# Mutating an antibody Fv against a DUF1874 domain-containing protein

Target, a DUF1874 domain-containing protein: MRVANAFSLGMLESLTSTIKVKEVTLEEARGLVKAGFESIVGHANTAAVFSEQLGVEVVMNRISFSLAKGDQMLVGQYKGPRLPEGATCLPEGSSIAWCTLTVV

Starting Fv (heavy chain H: and light chain L:, each numbered sequentially): VH: QVQLQESGPGLVKPSETLSLTCTVSGGSVRGQLWSWIRQPPGKGLEWIGYIFTPRLKSYNPSLKSRVTISVDTAKNQFSLNLNSVTAADTAVYYCARVGDESSSESPGPGAMYVWGQGTPVTVSS VL: DIVMTQSPLSLPVTPGEPASMSCRSSQSLVDWEGNNLLDWYLQKPGQSPQLLIYLASDRYSGVSDRFSGSGSGTNFTLKISRVEAEDVGVYYCMQGYGTTYTFGPGTKVDIK

This is the structural model for those sequences.
């Protein structure tokens, strides 16, 4: 399973795909990452915020990868003012919406 | 404009710990990507590692067992500790600011766009 | 581990003429966004390295437009349109793919 801050069509192995999106709570997201995951978070401040929110180490890791049928990704969507330079935790008045994306 | 200056002893005995400090001026050490790089005499550049927070750091696999990078926000510094040095660790050591696209002034991820002047370190008895 | 190679290792140049050098990686340096995670640095004699090009082709602020970067995947090129005496030094490429970084061995540019 992978942890990301965004989804892009370029992540799909096939553009002829069905994607199931399910919103999850932070507690559910924390449970999902305990089984192991690969970070694909591309920014240091986002990785630091995700690490604090999920209670695990989320590294900055810019790589090539693809989502094949049966693959799952946990996506955190930051909501709020632009994440400040130097942010290491979730800013006051902001939130993260967590969801799973599954390629069916 | 951020400026970086390395400091520490120029001579270290074999088997001891090399400790260097990079002083950051013209900006905060907090919330930025910082890196150490070294260059043995007459040789190329070798990346040592980077740090953003105590939880978010990465080291060159060849040095990982001996290296620690840390940040001191009170002193506006970041540091390098390299344990159990040998003559092979003789080099000029540089500190650098690393881009991560976290601000409009930062170049792309991994780009080391501000460098210190470098500090020579010799490992000798 | 990603292996970085550069050619030539030594590049004699004549002022006023163009120069070209290459950098190769043992695997693709393209991330999921399509970025080529390859930077170019110049280290002039007796100086610290300085950033020239990032993301394979983006010129860093203040770098002369005589420098241009190109390439993608595993093959990258740095070009100097008209060499000047101040361009003497060692040119390093560096990969930023994954969690660890790697410099190439360098191309030493000298006046002929």
């Amino acid at each position: 399973m992978r942890v990301a801050n965004a989804f892009s069509l370029g992540m799909l192995e096939s553009l002829t795909s069905t994607i199931k999106v399910k919103e999850v709570t932070l507690e559910e997201a924390r449970g999902l990452v305990k089984a192991g995951f690969e970070s694909i978070v591309g920014h240091a401040n986002t990785a630091a915020v995700f690490s604090e929110q999920l209670g695990v180490e989320v590294v900055m890791n810019r790589i090539s990868f693809s989502l094949a049928k049966g693959d799952q990704m946990l996506v955190g969507q930051y909501k709020g003012p632009r994440l400040p330079e130097g942010a290491t935790c979730l800013p006051e008045g902001s939130s993260i919406a967590w969801c799973t994306l599954t390629v069916v | 404009q951020v400026q970086l200056q390395e400091s520490g002893p120029g001579l270290v005995k074999p088997s001891e710990t090399l400790s260097l400090t990079c002083t950051v001026s013209g900006g905060s050490v907090r919330g930025q990507l910082w890196s150490w790089i070294r260059q043995p005499p007459g040789k190329g550049l070798e990346w040592i590692g980077y740090i953003f927070t105590p939880r978010l750091k990465s080291y060159n696999p060849s040095l990982k067992s001996r290296v620690t990078i840390s940040v001191d926000t009170a002193k506006n510094q970041f540091s390098l500790n390299l344990n159990s040095v040998t003559a092979a660790d003789t080099a000029v050591y540089y500190c650098a600011r690393v881009g991560d696209e976290s601000s409009s002034e930062s170049p792309g991820p991994g780009a080391m766009y501000v460098w210190g002047q470098g500090t020579p370190v010799t490992v000798s008895s | 581990d990603i292996v970085m190679t550069q050619s030539p290792l030594s590049l004699p140049v004549t002022p006023g003429e163009p120069a070209s050098m290459s950098c190769r990686s043992s695997q693709s340096l393209v991330d999921w966004e399509g970025n080529n995670l390859l930077d170019w640095y110049l280290q002039k004699p007796g100086q610290s390295p300085q950033l020239l090009i990032y993301l394979a082709s983006d010129r860093y602020s203040g770098v002369s437009d005589r420098f241009s970067g190109s390439g993608s995947g595993t093959n990258f090129t740095l070009k100097i349109s008209r060499v000047e005496a101040e361009d003497v030094g060692v040119y390093y490429c560096m990969q930023g793919y994954g969690t660890t970084y790697t410099f190439g061995p360098g191309t030493k540019v000298d006046i002929k």

All structures and outcomes here were predicted computationally and have not been verified by experiment.

## Round 1

The mutations were H:Phe52 to Trp, H:Leu56 to Asp and L:Tyr101 to Leu. The two heavy-chain residues had covered the target's helical Ala44, Asn45, Ala47 and Ala48, while L:Tyr101 grazed its Met60.

The result was a large predicted loss, with no reliable binding pose. A charge against the alanines, or a bulkier ring, may have spoiled a close nonpolar fit.

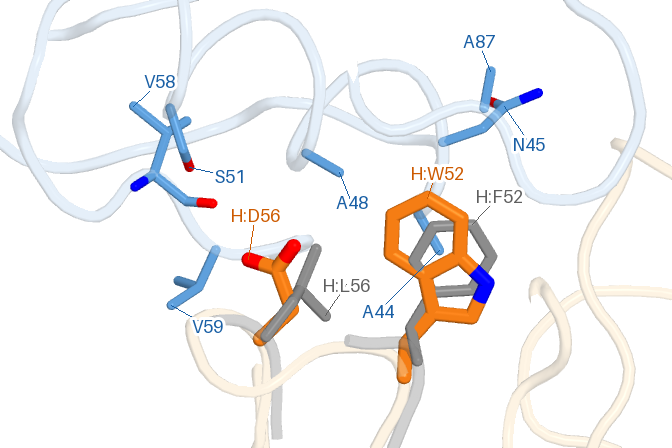
H:Phe52 to Trp and H:Leu56 to Asp (old side chains gray, new orange) near target Ala44, Asn45 and Ala48 (blue). Dashes in these pictures mark polar contacts in a single prediction; the description keeps to bonds found in a majority of the models.

## Round 2

This round combined H:Leu56 to Lys, H:Asp100 to Lys and L:Asp31 to Gly. H:Leu56 had rested on the target's alanines, H:Asp100 had a backbone hydrogen bond to target His43, and L:Asp31 a salt bridge to target Arg62.

Binding was predicted to weaken sharply, and the Fv could not be placed confidently. Lysine plausibly suited the alanine patch poorly, though no mutation was tested alone.

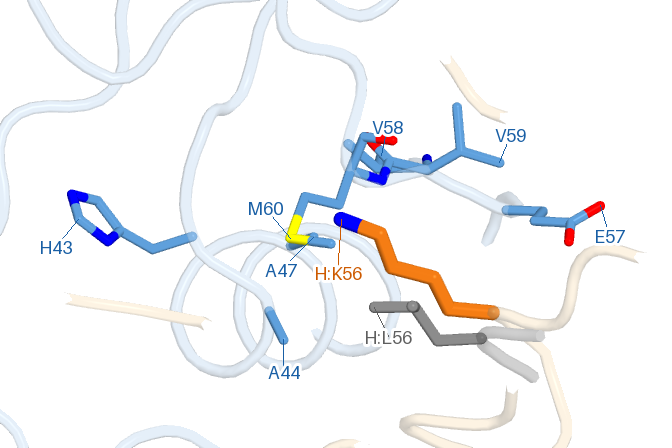
H:Leu56 to Lys, overlaid on the working design's pose, near target Ala44, Ala47 and Val59.

## Round 3

H:Gly31 to Ala, H:Asp100 to Gly and L:Tyr97 to Gly replaced residues hydrogen-bonded to target Gly86, His43 and Ser64, respectively. The tyrosine had also lain against Ile63.

The variant came out behind in the prediction. H:Ala31 leaned on target Gly86, H:Gly100 made no lasting contact, and L:Gly97 formed a backbone hydrogen bond with target Arg62. Losing the ring's packing, along with contacts to target Glu85, probably outweighed new contacts with Glu52, Val59 and Met60.

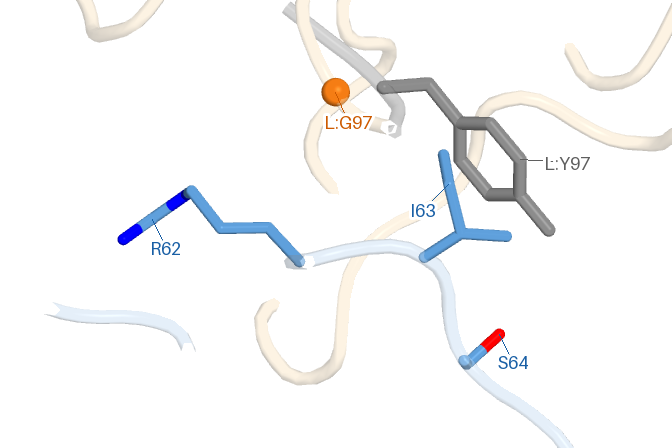
L:Tyr97 to Gly beside target Arg62, Ile63 and Ser64.

## Round 4

H:Phe52 to Asn came with H:Asp100 to Ile and H:Ser102 to Asn. On the target, the first had covered the helix, the second bonded to His43, and the third brushed Asn45 and Glu85.

The modelled interaction got much weaker, leaving no trustworthy pose. A small polar amide was probably a poor substitute for the phenyl ring.

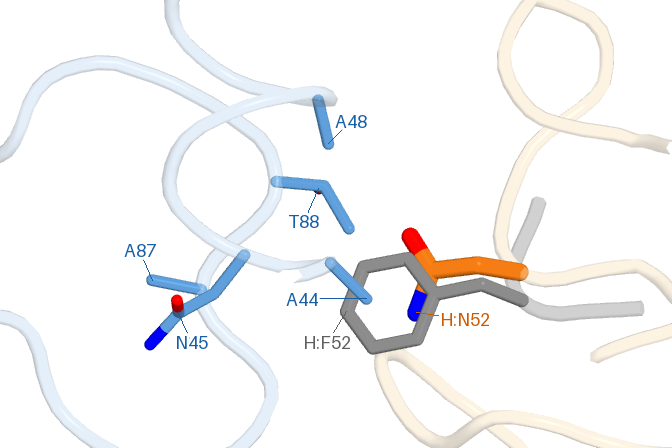
H:Phe52 to Asn near target Ala44, Asn45 and Ala48.

## Round 5

The mutations were H:Arg30 to Lys, H:Ser103 to Asp and L:Val30 to Leu. H:Ser103 had rested against target Glu85. H:Arg30 had only skimmed target Gly86 and Thr88, and L:Val30 target Ile63 and Ser64.

Predicted binding was essentially unchanged, and the working design stayed as it was. H:Lys30 had no stable contact, and L:Leu30 remained marginal. H:Asp103 sat beside the like-charged Glu85 without an evident net penalty.

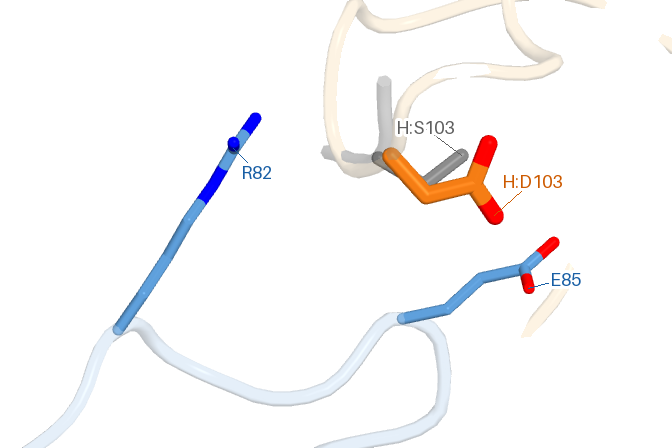
H:Ser103 to Asp near target Arg82 and Glu85.

## Round 6

H:Leu56 to Asp, L:Asp31 to Tyr and L:Tyr97 to Gln altered residues that had met the target's alanine patch, Arg62 and Ile63–Ser64, respectively.

The variant fell far behind in the prediction, without a dependable pose. Charge on the alanines and removal of the L:Tyr97 ring were both plausible causes.

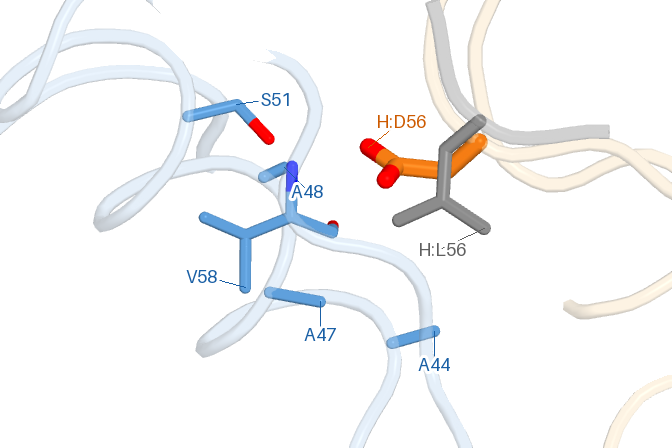
H:Leu56 to Asp near target Ala44, Ala47 and Ala48.

## Round 7

This round tried H:Gly31 to Ile, H:Thr53 to Leu and L:Tyr97 to Ile. On the target, the glycine had bonded to Gly86, the threonine grazed Ala48 and Thr88, and the tyrosine lay along Ile63 and Ser64.

A large predicted loss followed, and the binding position was uncertain. Isoleucine could not supply tyrosine's side-chain hydrogen bond, and may also have crowded the glycine's site.

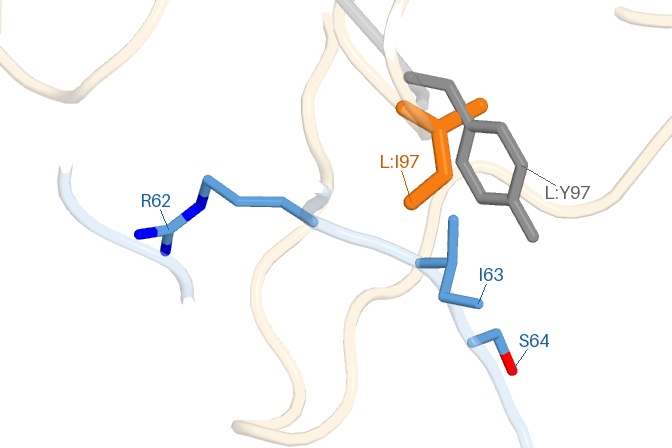
L:Tyr97 to Ile beside target Arg62, Ile63 and Ser64.

## Round 8

The mutations were H:Arg30 to Ser, L:Val30 to Leu and L:Gly96 to Ser. The first had lightly touched target Gly86 and Thr88, the second Ile63 and Ser64, and the third nothing consistently.

The set was predicted to strengthen binding, and all three entered the working design. Neither serine held a target contact, and L:Leu30 stayed peripheral. Elsewhere, H:Phe52 reached target Gly86, while H:Gln32 lost its packing against target Glu85. These contacts did not clearly explain the gain.

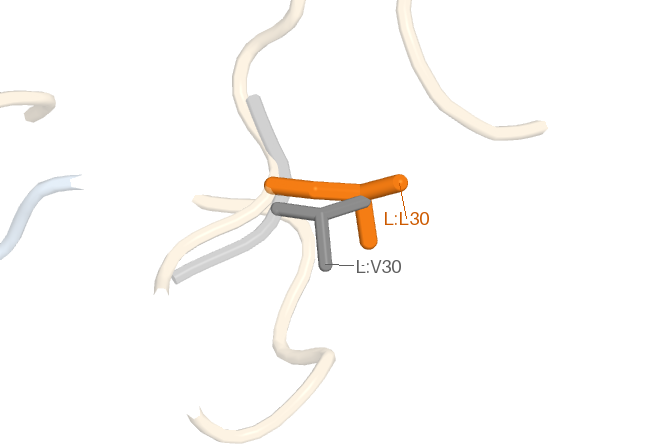
L:Val30 to Leu, with no target residue near enough to be drawn.

## Round 9

H:Phe52 to Ala was combined with H:Ser102 to Ala and L:Tyr101 to His. The phenylalanine had covered target Ala44, Asn45, Ala48 and Gly86, whereas the others had only glancing contacts.

The modelled interaction became far weaker. H:Ala52 scarcely reached target Ala44, H:Ala102 brushed target Arg82, and L:His101 had no steady partner. H:Asp100 gained contacts, but H:Glu101 lost its salt bridge to target Arg62. Uncovering the helix seemed the likeliest cause.

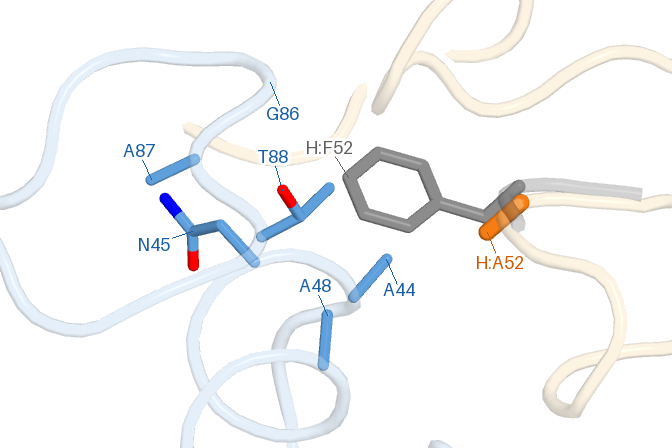
H:Phe52 to Ala near target Ala44, Asn45, Ala48 and Gly86.

## Round 10

The mutations were L:Leu30 to Pro, L:Asp31 to Ser and L:Thr99 to His. Along one target loop, the leucine had skimmed Ile63 and Ser64, the aspartate engaged Arg62 and Ile63, and the threonine met Val59 and Asn61.

Predicted binding dropped steeply, and no convincing pose emerged. Proline may have distorted the loop carrying L:Trp32, while serine offered little packing surface.

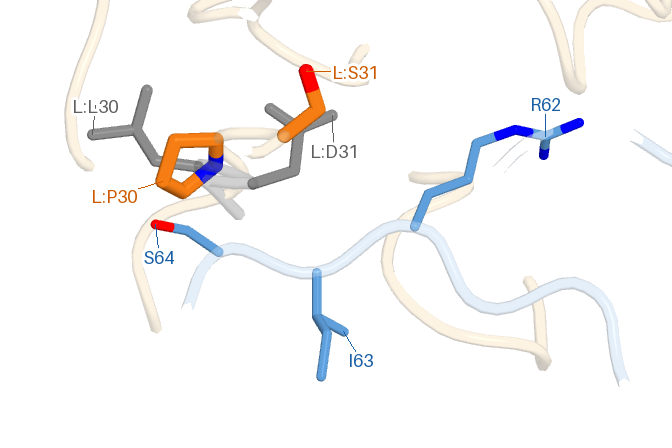
L:Asp31 to Ser and L:Leu30 to Pro near target Arg62, Ile63 and Ser64.

## Round 11

H:Gly31 to Asn accompanied L:Gly98 to Leu and L:Tyr101 to Asn. L:Gly98 had bonded backbone to backbone with target Arg62, while the other two grazed target Gly86 and Met60, respectively.

The prediction put this variant far behind and left its placement unresolved. A side chain at L:98 may have obstructed the close approach of the backbones.

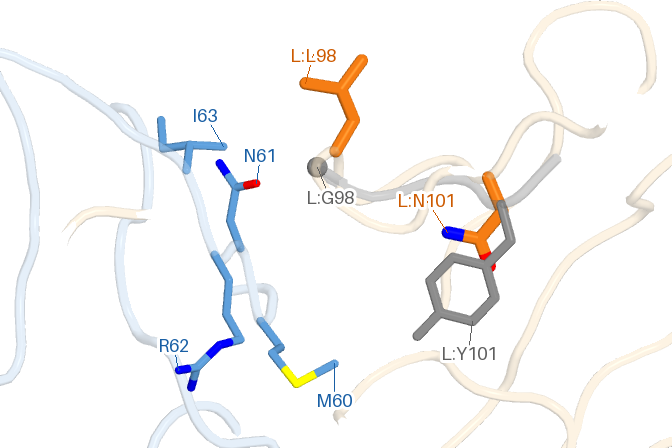
L:Gly98 to Leu and L:Tyr101 to Asn near target Met60, Asn61 and Arg62.

## Round 12

This round made H:Arg55 to Phe, H:Leu56 to Met and L:Leu37 to Phe. The original residues had, respectively, bonded to the target's Ser51 backbone, covered its alanines and pressed against Arg62.

The predicted loss was large, with no credible pose. Both leucine replacements were still nonpolar, so shape may have mattered, although arginine's lost hydrogen bond could also have contributed.

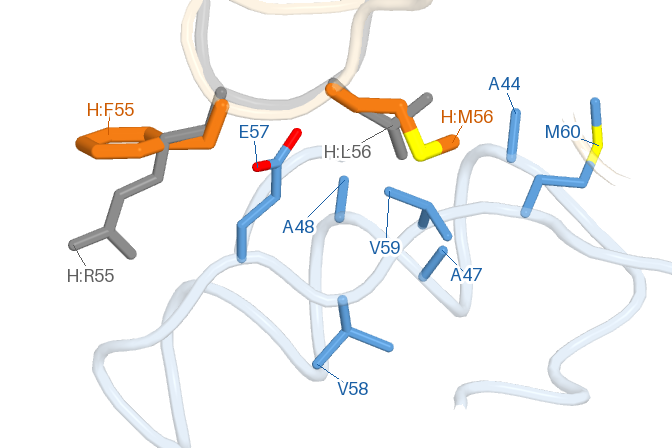
H:Leu56 to Met and H:Arg55 to Phe near target Ala44, Ala47, Ala48 and Glu57.

## Round 13

The mutations were H:Thr53 to Lys, H:Arg55 to Lys and H:Lys57 to Ser. Their target contacts had been packing against Thr88, a hydrogen bond to Ser51 and a faint touch on Glu57, respectively.

Binding was predicted to weaken. H:Lys53 lay against target Ala48, H:Lys55 formed a salt bridge with target Glu57, and H:Ser57 kept no contact. The new ion pair apparently did not repay the contacts given up.

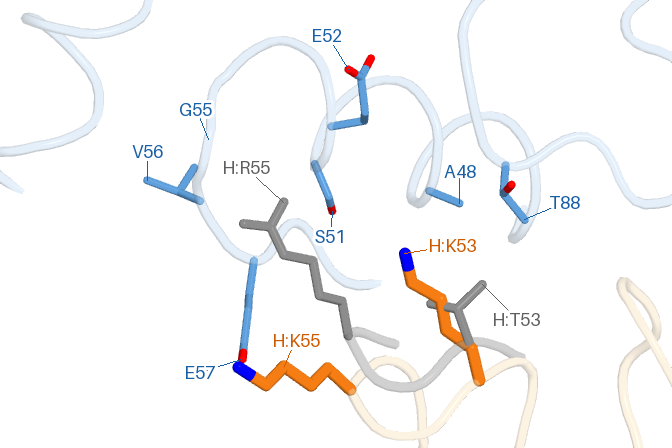
H:Arg55 to Lys and H:Thr53 to Lys near target Ala48, Ser51, Glu57 and Thr88.

## Round 14

H:Pro109 to Gln, L:Glu33 to Asp and L:Gly98 to Asn all changed partners of target Arg62, which they had held by packing, a salt bridge and a backbone hydrogen bond, respectively.

The modelled interaction weakened greatly, and the complex had no well-defined arrangement. A shorter acid and altered backbone preferences may together have disrupted the site around the arginine.

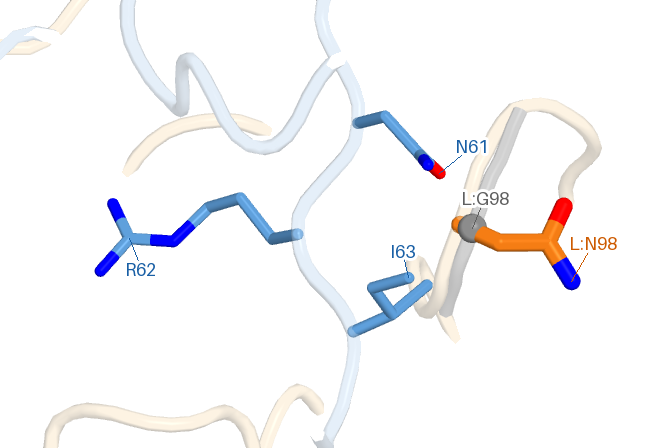
L:Gly98 to Asn beside target Asn61, Arg62 and Ile63.

## Round 15

The mutations were H:Ser102 to Glu, L:Asp31 to Ile and L:Asp58 to Asn. L:Asp31 had lain against target Arg62 and Ile63, forming a salt bridge with the former. H:Ser102 had brushed target Asn45 and Glu85, and L:Asp58 had no regular contact.

The variant came out ahead in the prediction and became the working design. L:Ile31 kept the packing without the salt bridge, while H:Glu102 and L:Asn58 made no stable contacts. H:Glu101 also lost its bridge to Arg62, but H:Asp100 settled against target His43 and Ala44, bonding to the latter's backbone. Nonpolar packing and this adjustment may have outweighed the lost ion pairs, though no single mutation could be credited.

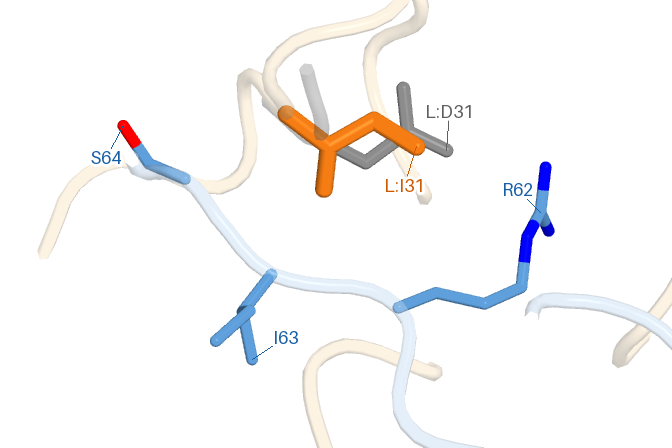
L:Asp31 to Ile beside target Arg62, Ile63 and Ser64.

## Final design

The best design was that of round 15, which retained the round 8 mutations and was predicted to bind more strongly than the start. Its modelled interface was moderately confident.

Final Fv: VH: QVQLQESGPGLVKPSETLSLTCTVSGGSVSGQLWSWIRQPPGKGLEWIGYIFTPRLKSYNPSLKSRVTISVDTAKNQFSLNLNSVTAADTAVYYCARVGDEESSESPGPGAMYVWGQGTPVTVSS VL: DIVMTQSPLSLPVTPGEPASMSCRSSQSLLIWEGNNLLDWYLQKPGQSPQLLIYLASNRYSGVSDRFSGSGSGTNFTLKISRVEAEDVGVYYCMQSYGTTYTFGPGTKVDIK

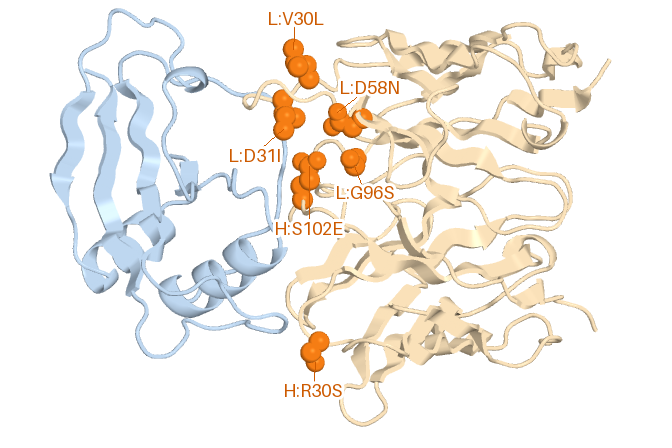
The final complex, with the target pale blue, the binder pale orange and side chains that differ from the start as orange spheres.

## What the target wants from a binder

On the target's Ala44–Ala48 helical patch, the predictions favored closely fitting nonpolar side chains, H:Phe52 and H:Leu56, with H:Leu33 and H:Tyr50 covering nearby target Met60. Target His43 and Asn45 took hydrogen bonds from the acidic H:Asp100 and H:Glu101.

Around target Arg62, they favored a salt bridge from L:Glu33, packing from L:Ile31, L:Leu37 and H:Pro109, and a backbone bond from L:Gly98. The aromatic L:Trp32 and L:Tyr97 held the adjoining target Ile63–Phe65 stretch.

Because mutations came in groups, the warnings remained tentative. The predictions argued against resizing H:Phe52, charging H:Leu56, removing the L:Tyr97 ring or adding a side chain at L:Gly98. Extra salt bridges were no guarantee of a predicted gain.